# Substitutions in a minibinder against a Sphingomonadaceae Toprim domain-containing protein

Target, a Toprim domain-containing protein from Sphingomonadaceae (possibly one domain of it): MLASFEPALLVAMRKAGAIAAIQRIFLDPSTADYTEKRVLGQAIGAAWTNGPPGKTIGICEGFETAAAYTSLTGIQAWATMGAKRFHQVDIPASVETVILLADNDAEGRRARERAAETYRRPGLAIETEWPPFRMNDWAQLLKR

Starting minibinder: EREVVFVYPPGSRVSPREIRRRTKEVVKENLLPGENILVEFYRNPDGGWTLRFIILPSDEVRR

A model of the two together, with the target as the first chain:
Amino acid sequence: MLASFEPALLVAMRKAGAIAAIQRIFLDPSTADYTEKRVLGQAIGAAWTNGPPGKTIGICEGFETAAAYTSLTGIQAWATMGAKRFHQVDIPASVETVILLADNDAEGRRARERAAETYRRPGLAIETEWPPFRMNDWAQLLKR
Amino acid sequence: EREVVFVYPPGSRVSPREIRRRTKEVVKENLLPGENILVEFYRNPDGGWTLRFIILPSDEVRR
Repeated sequence: MLASFEPALLVAMRKAGAIAAIQRIFLDPSTADYTEKRVLGQAIGAAWTNGPPGKTIGICEGFETAAAYTSLTGIQAWATMGAKRFHQVDIPASVETVILLADNDAEGRRARERAAETYRRPGLAIETEWPPFRMNDWAQLLKR
Repeated sequence: EREVVFVYPPGSRVSPREIRRRTKEVVKENLLPGENILVEFYRNPDGGWTLRFIILPSDEVRR
């Protein structure tokens, strides 16, 4: 197998509408399973987005969780692509409500607490929604 | 500048499993050696969804 033939799923992370970073999710060439993730570019402030910002956005750690939340609720959800960046999204001034959609575990609860403080600003409502029934994340609602 | 697009009508469920399934399909059917794919997923004006894979030449995003 040639080492130069590692296909990657590229997940663009944007701020102010422009691509600022790309998370590279390397794929097994035979199974397309995710193997390794590496970030290229300026990830702080950036997020994977699933549409233009509305008045309300959700913030998730992973893009697949964000996509799942949006397909379940119709609410746009953005993904930080890492728990350490959960509090670091540049939220546009046009956004009036952020819903923190942290993973339901100890790391996620700490990330949510930090984000709730960090995102505080006039004109922004900060809400939290947890997945139901002890599920770790919103994507688990679609796995069954 | 090639792309493969999947459009989902309003009310569709787009799960992590669906995204992985489409990723495998695009890789298998379209990706040349050394190329990569950029994934975009966004809400359409009608309330449906677009899953869009943009195929990139190897010399742009090889690493």

Every structure and every effect on binding reported here came from computation rather than experiment.

## Design 1: p.Val27Phe

Val27, in the binder's first helix, only grazed target Leu27. Predicted affinity for the p.Val27Phe variant went up. The phenylalanine lay against target Pro7, Pro29 and Ala32, and although binder Arg43 lost its backbone hydrogen bond to target Asn50, binder Thr23 now reached target Leu9. The ring probably covered nonpolar surface that valine was too short to reach. This design became the running best.

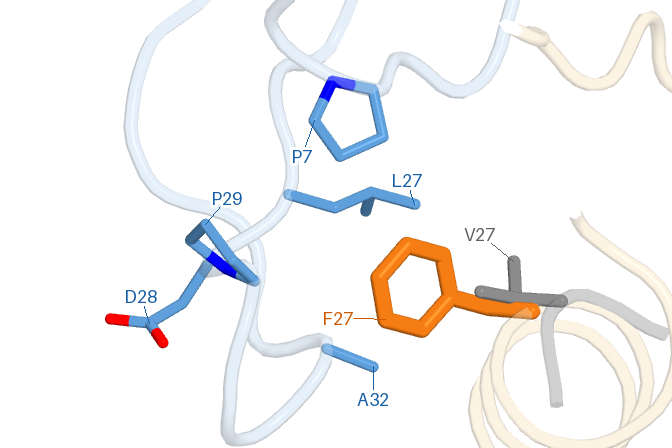
Close-up of p.Val27Phe with target Pro7, Leu27, Pro29 and Ala32, showing the old side chain in gray, the new one in orange and target residues in blue. The close-ups each come from a single predicted structure, whose polar contacts are dashed; the text follows the consensus of the predictions, so the two can differ.

## Design 2: p.Ser15Val + p.Arg63Asp

Ser15, in the loop before the binder's first helix, rested on target Leu142, while the terminal Arg63 had no lasting target contact. Set against the running best, the variant was predicted to bind more weakly. Val15 still met Leu142 and Asp63 remained free, but binder Ile19 and Val39 both lost target Phe63. Loosening around that ring may have been the cost, though neither substitution could be singled out. Both were dropped.

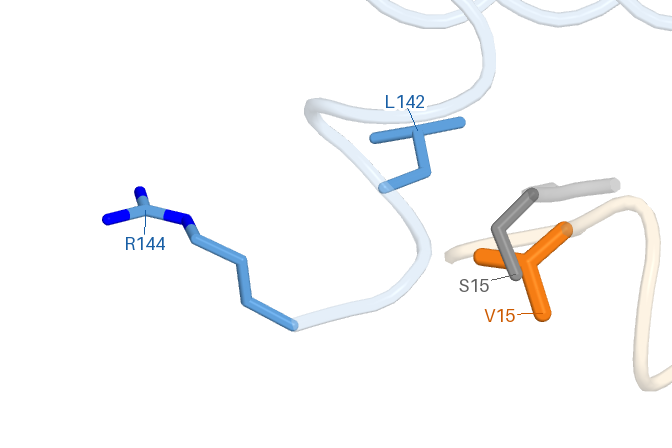
The p.Ser15Val substitution beside target Leu142 and Arg144.

## Design 3: p.Glu35Asp

Glu35, in the loop leading into the binder's second strand, made only glancing contact with target Pro7. With p.Glu35Asp, the complex was expected to form less readily. The shorter aspartate kept the negative charge and brushed target Pro7 and Ala8, so the contacts offered no clear explanation. Glutamate was retained.

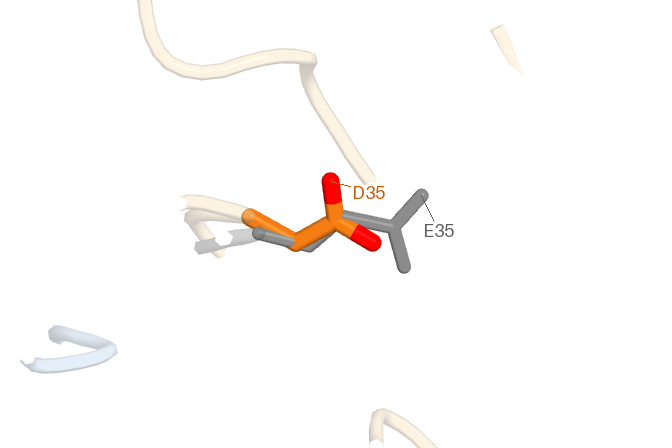
The p.Glu35Asp substitution, with no target residue near enough to be drawn.

## Design 4: p.Ile37Pro

Ile37, in the binder's second strand, packed against target Leu9 and formed backbone hydrogen bonds with target Ala8 and Leu10. Predicted affinity for the p.Ile37Pro variant rose sharply. Proline, which has no amide hydrogen to donate, gave up the Ala8 bond but kept the other two interactions. Binder Val14, Pro16 and Ile19 gained contacts with target Ser71, Ala68 and Glu64, respectively, while binder Phe27 left target Pro29 and Ala32. The rigid ring may have fixed the strand in a shape that seated the binder better against the target's helical surface. This design became the running best.

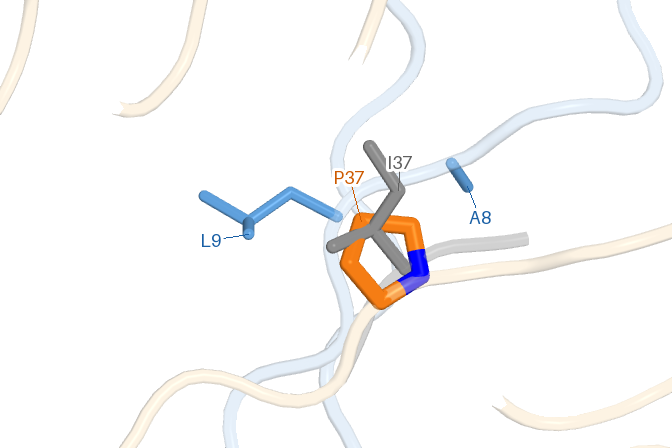
The p.Ile37Pro substitution beside target Ala8 and Leu9.

## Design 5: p.Ser15Thr

Binder Ser15 now lay at the very edge of contact with target Ala68 and Leu142. The p.Ser15Thr variant and the running best were predicted to bind about equally. Threonine packed against Leu142, but its extra methyl group apparently buried too little surface to matter. Serine stayed.

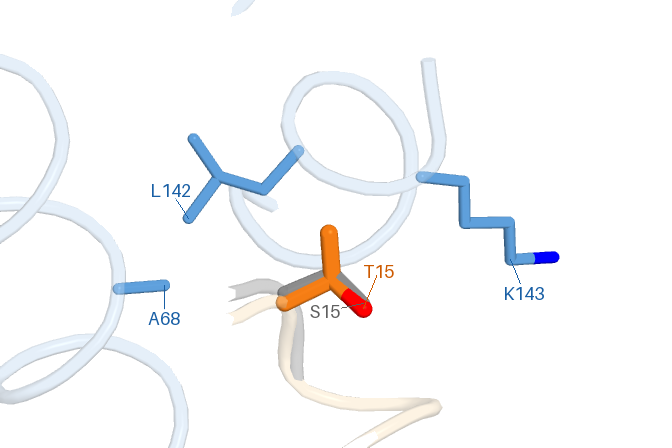
The p.Ser15Thr substitution with target Ala68, Leu142 and Lys143.

## Design 6: p.Arg20Gln + p.Glu40Arg

Arg20, in the binder's first helix, lay against target Tyr34 and formed a salt bridge with target Glu64. Glu40, in the second strand, skimmed target Arg14 and Trp48. With both substitutions, the complex was predicted to form far less readily. No reliable binding geometry emerged, so new contacts could not be assigned. Glutamine could not have kept the salt bridge, and arginine at position 40 might have repelled target Arg14, but the two effects were not separated. The pair was rejected.

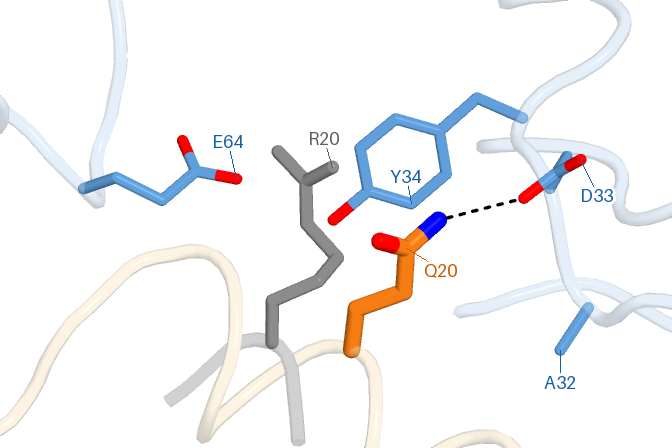
The p.Arg20Gln substitution with target Ala32, Asp33, Tyr34 and Glu64.

## Design 7: p.Leu38Lys + p.Trp49Tyr

Leu38, in the binder's second strand, covered target Leu10, Val11 and Ala12, and Trp49, in the third strand, rested on target Thr70 and Ser71. Predicted affinity for the variant stayed about the same. Tyr49 kept both contacts and added a hydrogen bond to the Thr70 backbone. Lys38 held only Leu10 and brought a positive charge close to target Arg14. A gain at one site may have offset a loss at the other. The running best was unchanged.

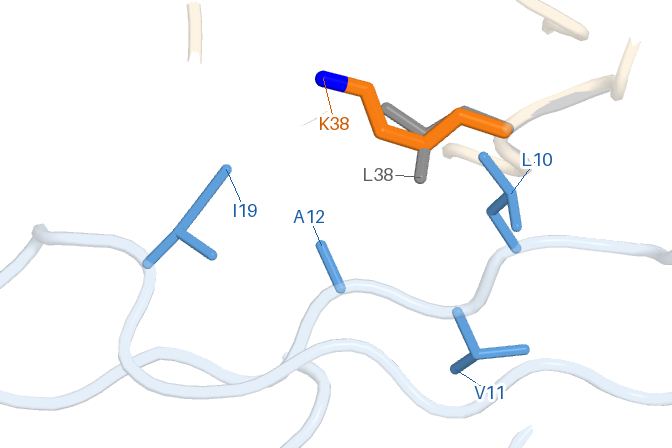
The p.Leu38Lys substitution with target Leu10, Val11, Ala12 and Ile19.

## Design 8: p.Arg13Ile + p.Trp49Tyr

Binder Arg13, a loop residue, touched target Leu72, and binder Trp49 still lay on target Thr70 and Ser71. Relative to the running best, this variant was predicted to bind more tightly. Ile13 contacted both target Leu72 and Leu142, while Tyr49 kept the tryptophan's contacts and again bonded to the Thr70 backbone. A branched hydrocarbon plausibly suited the two leucines better than a charged side chain did. Neither substitution was tested alone, so the credit belonged to the pair, which entered the running best.

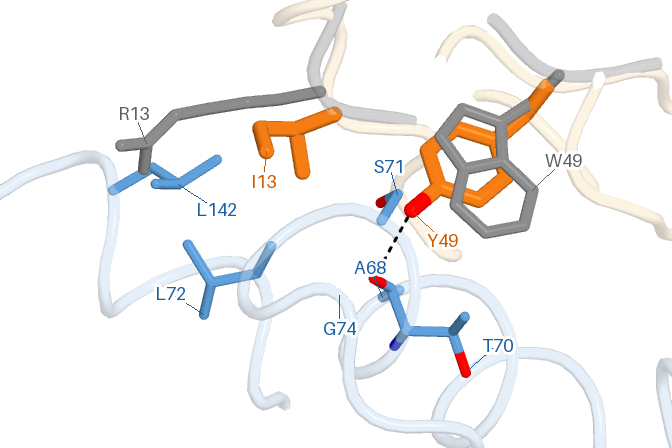
The p.Arg13Ile and p.Trp49Tyr substitutions with target Thr70, Ser71, Leu72 and Leu142.

## Design 9: p.Thr23Trp + p.Gly34Leu

Thr23, in the binder's first helix, touched target Leu9, whereas Gly34, in a loop, had no persistent target contact. The complex carrying both substitutions was expected to form less readily. Trp23 spread across target Pro7, Ala8, Leu9, Leu27, Asp28, Pro29 and Ala32 and bonded to the Ala8 backbone, and Leu34 reached target Phe5. However, binder Ile13, Val14 and Ile19 lost target Leu72, Ser71 and Glu64, respectively. Added bulk on one side may have levered the binder away on the other. Neither substitution was kept.

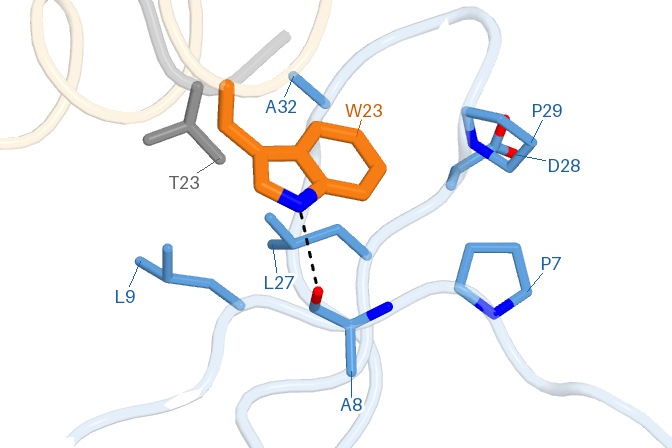
The p.Thr23Trp substitution among target Pro7, Ala8, Leu9, Leu27, Pro29 and Ala32.

## Design 10: p.Glu3Ile + p.Val14Ile

Glu3, in the binder's first strand, had no stable target contact, while the loop residue Val14 packed against target Ser71 and bonded to it through its own backbone. Predicted affinity for the variant went down. Ile3 stayed clear of the target and Ile14 reproduced both interactions, although binder Arg20 lost target Tyr34. Nothing at the substituted sites explained the decline, and the pair was discarded.

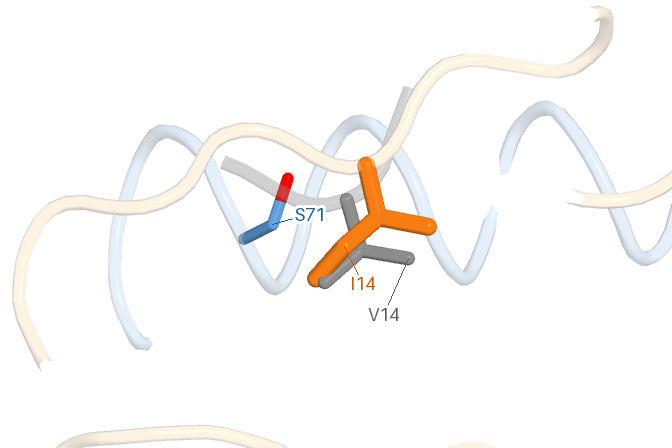
The p.Val14Ile substitution beside target Ser71.

## Design 11: p.Ile19Val

Ile19, in the binder's first helix, sat against the helical target residues Phe63 and Glu64. Compared with the running best, the p.Ile19Val variant was predicted to bind about as well. Valine preserved both contacts, suggesting that isoleucine's additional carbon contributed little. Isoleucine remained in place.

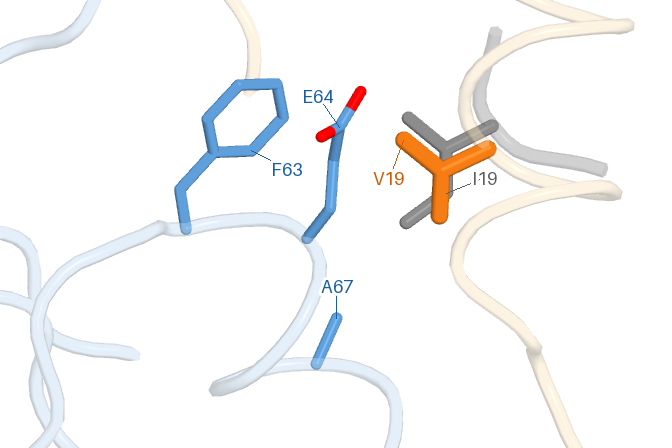
The p.Ile19Val substitution with target Phe63, Glu64 and Ala67.

## Design 12: p.Glu35Met

Binder Glu35 still only brushed target Pro7 from its loop. After p.Glu35Met, the complex was predicted to form less readily. Methionine found no steady partner. Elsewhere, binder Arg20 lost a hydrogen bond to the backbone of target Ala32, while binder Glu40 gained a salt bridge with target Arg14. Because aspartate had also fared worse, charge alone could not explain the preference for glutamate, which may have acted through the loop's shape. The substitution was not adopted.

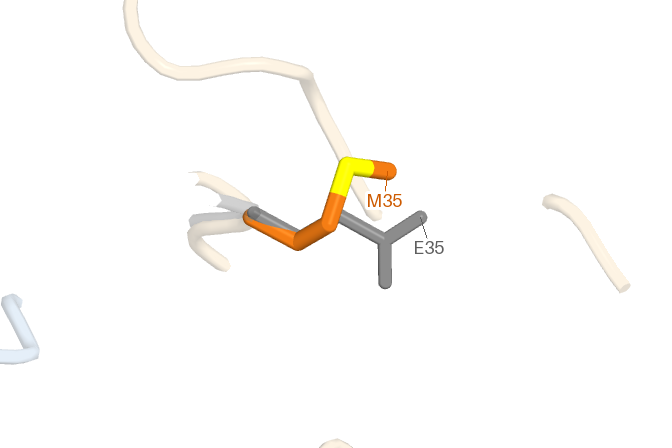
The p.Glu35Met substitution, with no target residue within drawing range.

## Design 13: p.Phe41Leu

Phe41, in the binder's second strand, nestled against target Trp48, Asn50, Ala67 and Thr70. Predicted affinity for the p.Phe41Leu variant was essentially unchanged. Leucine reached the same residues, so the site seemed to need nonpolar bulk more than an aromatic ring. Elsewhere, binder Arg20 lost its bonds to target Ala32 and Asp33, while binder Val14 gained a backbone hydrogen bond with target Ala68. Phenylalanine was retained.

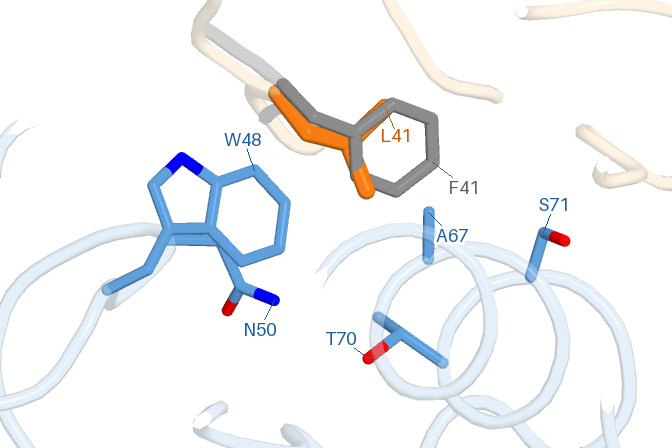
The p.Phe41Leu substitution with target Trp48, Asn50, Ala67 and Thr70.

## Design 14: p.Ser15Thr + p.Ile19Val

Binder Ser15 grazed target Ala68, and binder Ile19 lay on target Phe63 and Glu64. The variant and the running best were computed to bind about equally. Thr15 met target Leu142, Val19 kept both contacts, and binder Val14 gained a backbone hydrogen bond with Ala68. These conservative substitutions seemed to matter as little together as they had separately, and neither was carried forward.

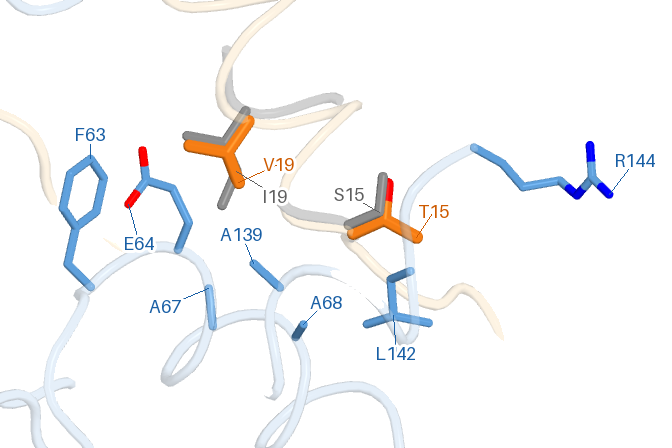
The p.Ser15Thr and p.Ile19Val substitutions with target Phe63, Glu64, Ala68 and Leu142.

## Design 15: p.Ser15Thr

In the running best, which had acquired Ile13 and Tyr49 since design 5, binder Ser15 made only marginal contact with target Ala68. With p.Ser15Thr alone, the complex was expected to form about as readily. Threonine again reached target Leu142, a contact that appeared too peripheral to help, and serine was kept.

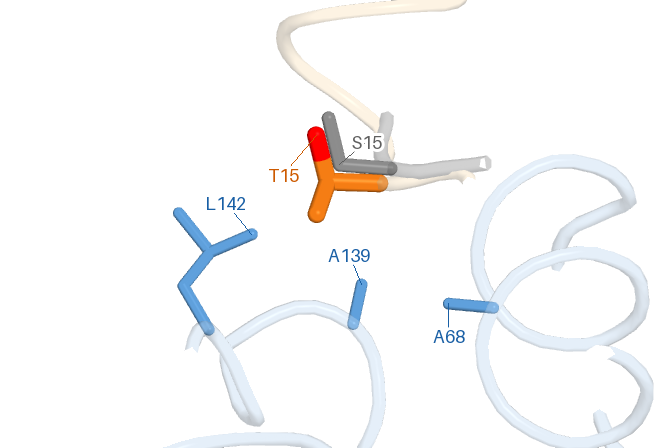
The p.Ser15Thr substitution with target Ala68, Ala139 and Leu142.

## Design 16: p.Glu35Val + p.Val39Ala

Binder Glu35 skimmed target Pro7. Val39, in the binder's second strand, packed against target Leu9 and Phe63, and its backbone bonded to target Leu10 and Trp48. Predicted affinity for the variant fell steeply. Val35 had no lasting contact, and Ala39 kept Leu9 and Leu10 but lost Phe63 and Trp48. Binder Pro37 also parted from Leu9. Alanine probably left a gap in the nonpolar center of the interface, although other replacements of Glu35 had been unfavorable on their own, so both substitutions may have contributed. The pair was rejected.

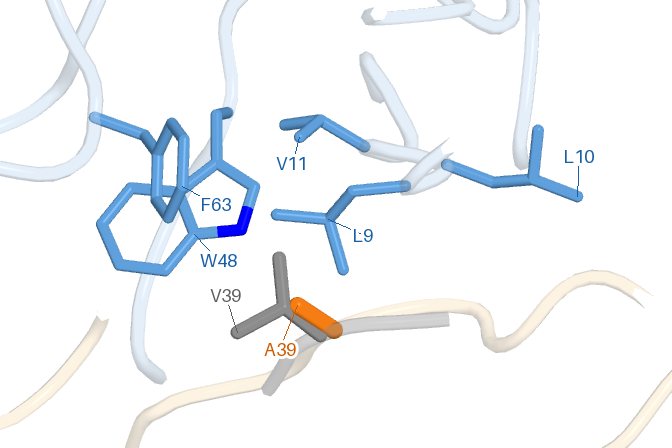
The p.Val39Ala substitution with target Leu9, Leu10, Val11, Trp48 and Phe63.

## Design 17: p.Phe27His

Phe27, in the binder's first helix, by now lay against target Pro7, Ala8, Leu9 and Leu27. Against the running best, the p.Phe27His variant was predicted to bind more weakly. Histidine kept Pro7 and Leu27 and bonded to the Ala8 backbone, but lost Leu9. Binder Ile13, Val14 and Pro16 also lost target Leu72, Ser71 and Ala68, respectively. Together with the starting valine, this suggested that the site favored a side chain both large and nonpolar. Phenylalanine stayed.

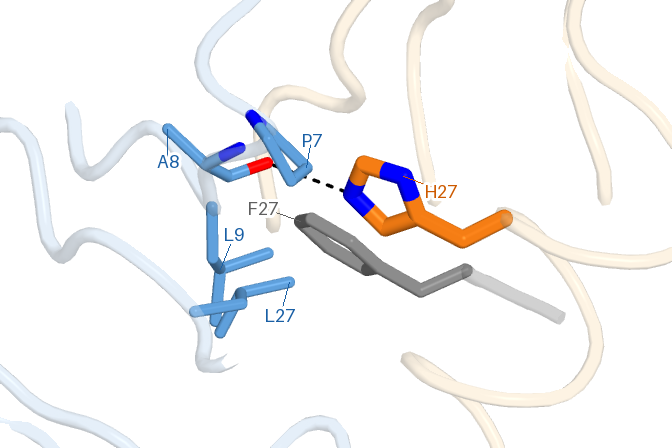
The p.Phe27His substitution with target Pro7, Ala8, Leu9 and Leu27.

## The best design and what the predictions favored

The best design overall was design 8, carrying p.Arg13Ile + p.Val27Phe + p.Ile37Pro + p.Trp49Tyr. It was predicted to bind far better than the starting minibinder, and its interface was modelled with confidence.

Its sequence was: EREVVFVYPPGSIVSPREIRRRTKEVFKENLLPGENPLVEFYRNPDGGYTLRFIILPSDEVRR

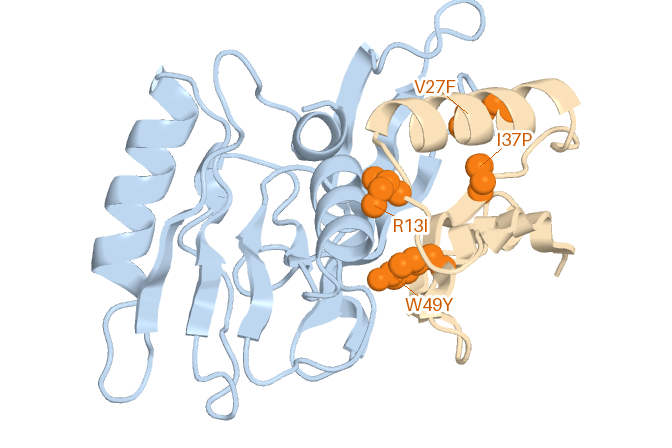
The whole final complex, with the target in pale blue, the binder in pale orange and the side chains that differ from the start as orange spheres.

The predictions favored a binder whose second strand paired with the target's backbone at Leu10, with proline at binder position 37 and valine at 39, between target Leu9 and Phe63. Binder position 27 did best with a large nonpolar ring against target Pro7, Leu9 and Leu27. On the target's helical surface, the favored combination was isoleucine at binder position 13, against Leu72 and Leu142, and tyrosine at 49, bonded to the Thr70 backbone. Binder position 41 accepted phenylalanine or leucine, 19 isoleucine or valine, and 15 serine or threonine.

The predictions also favored keeping binder Arg20 near the target's acidic residues and, for unclear reasons, binder Glu35. They disfavored a small or polar side chain at binder position 27 and, on evidence from paired substitutions only, shrinking position 39, adding bulk at 23 and 34, or removing the positive charge at 20 while introducing one at 40. Extra local contacts were no advantage when the binder lost its hold on the target's helical surface.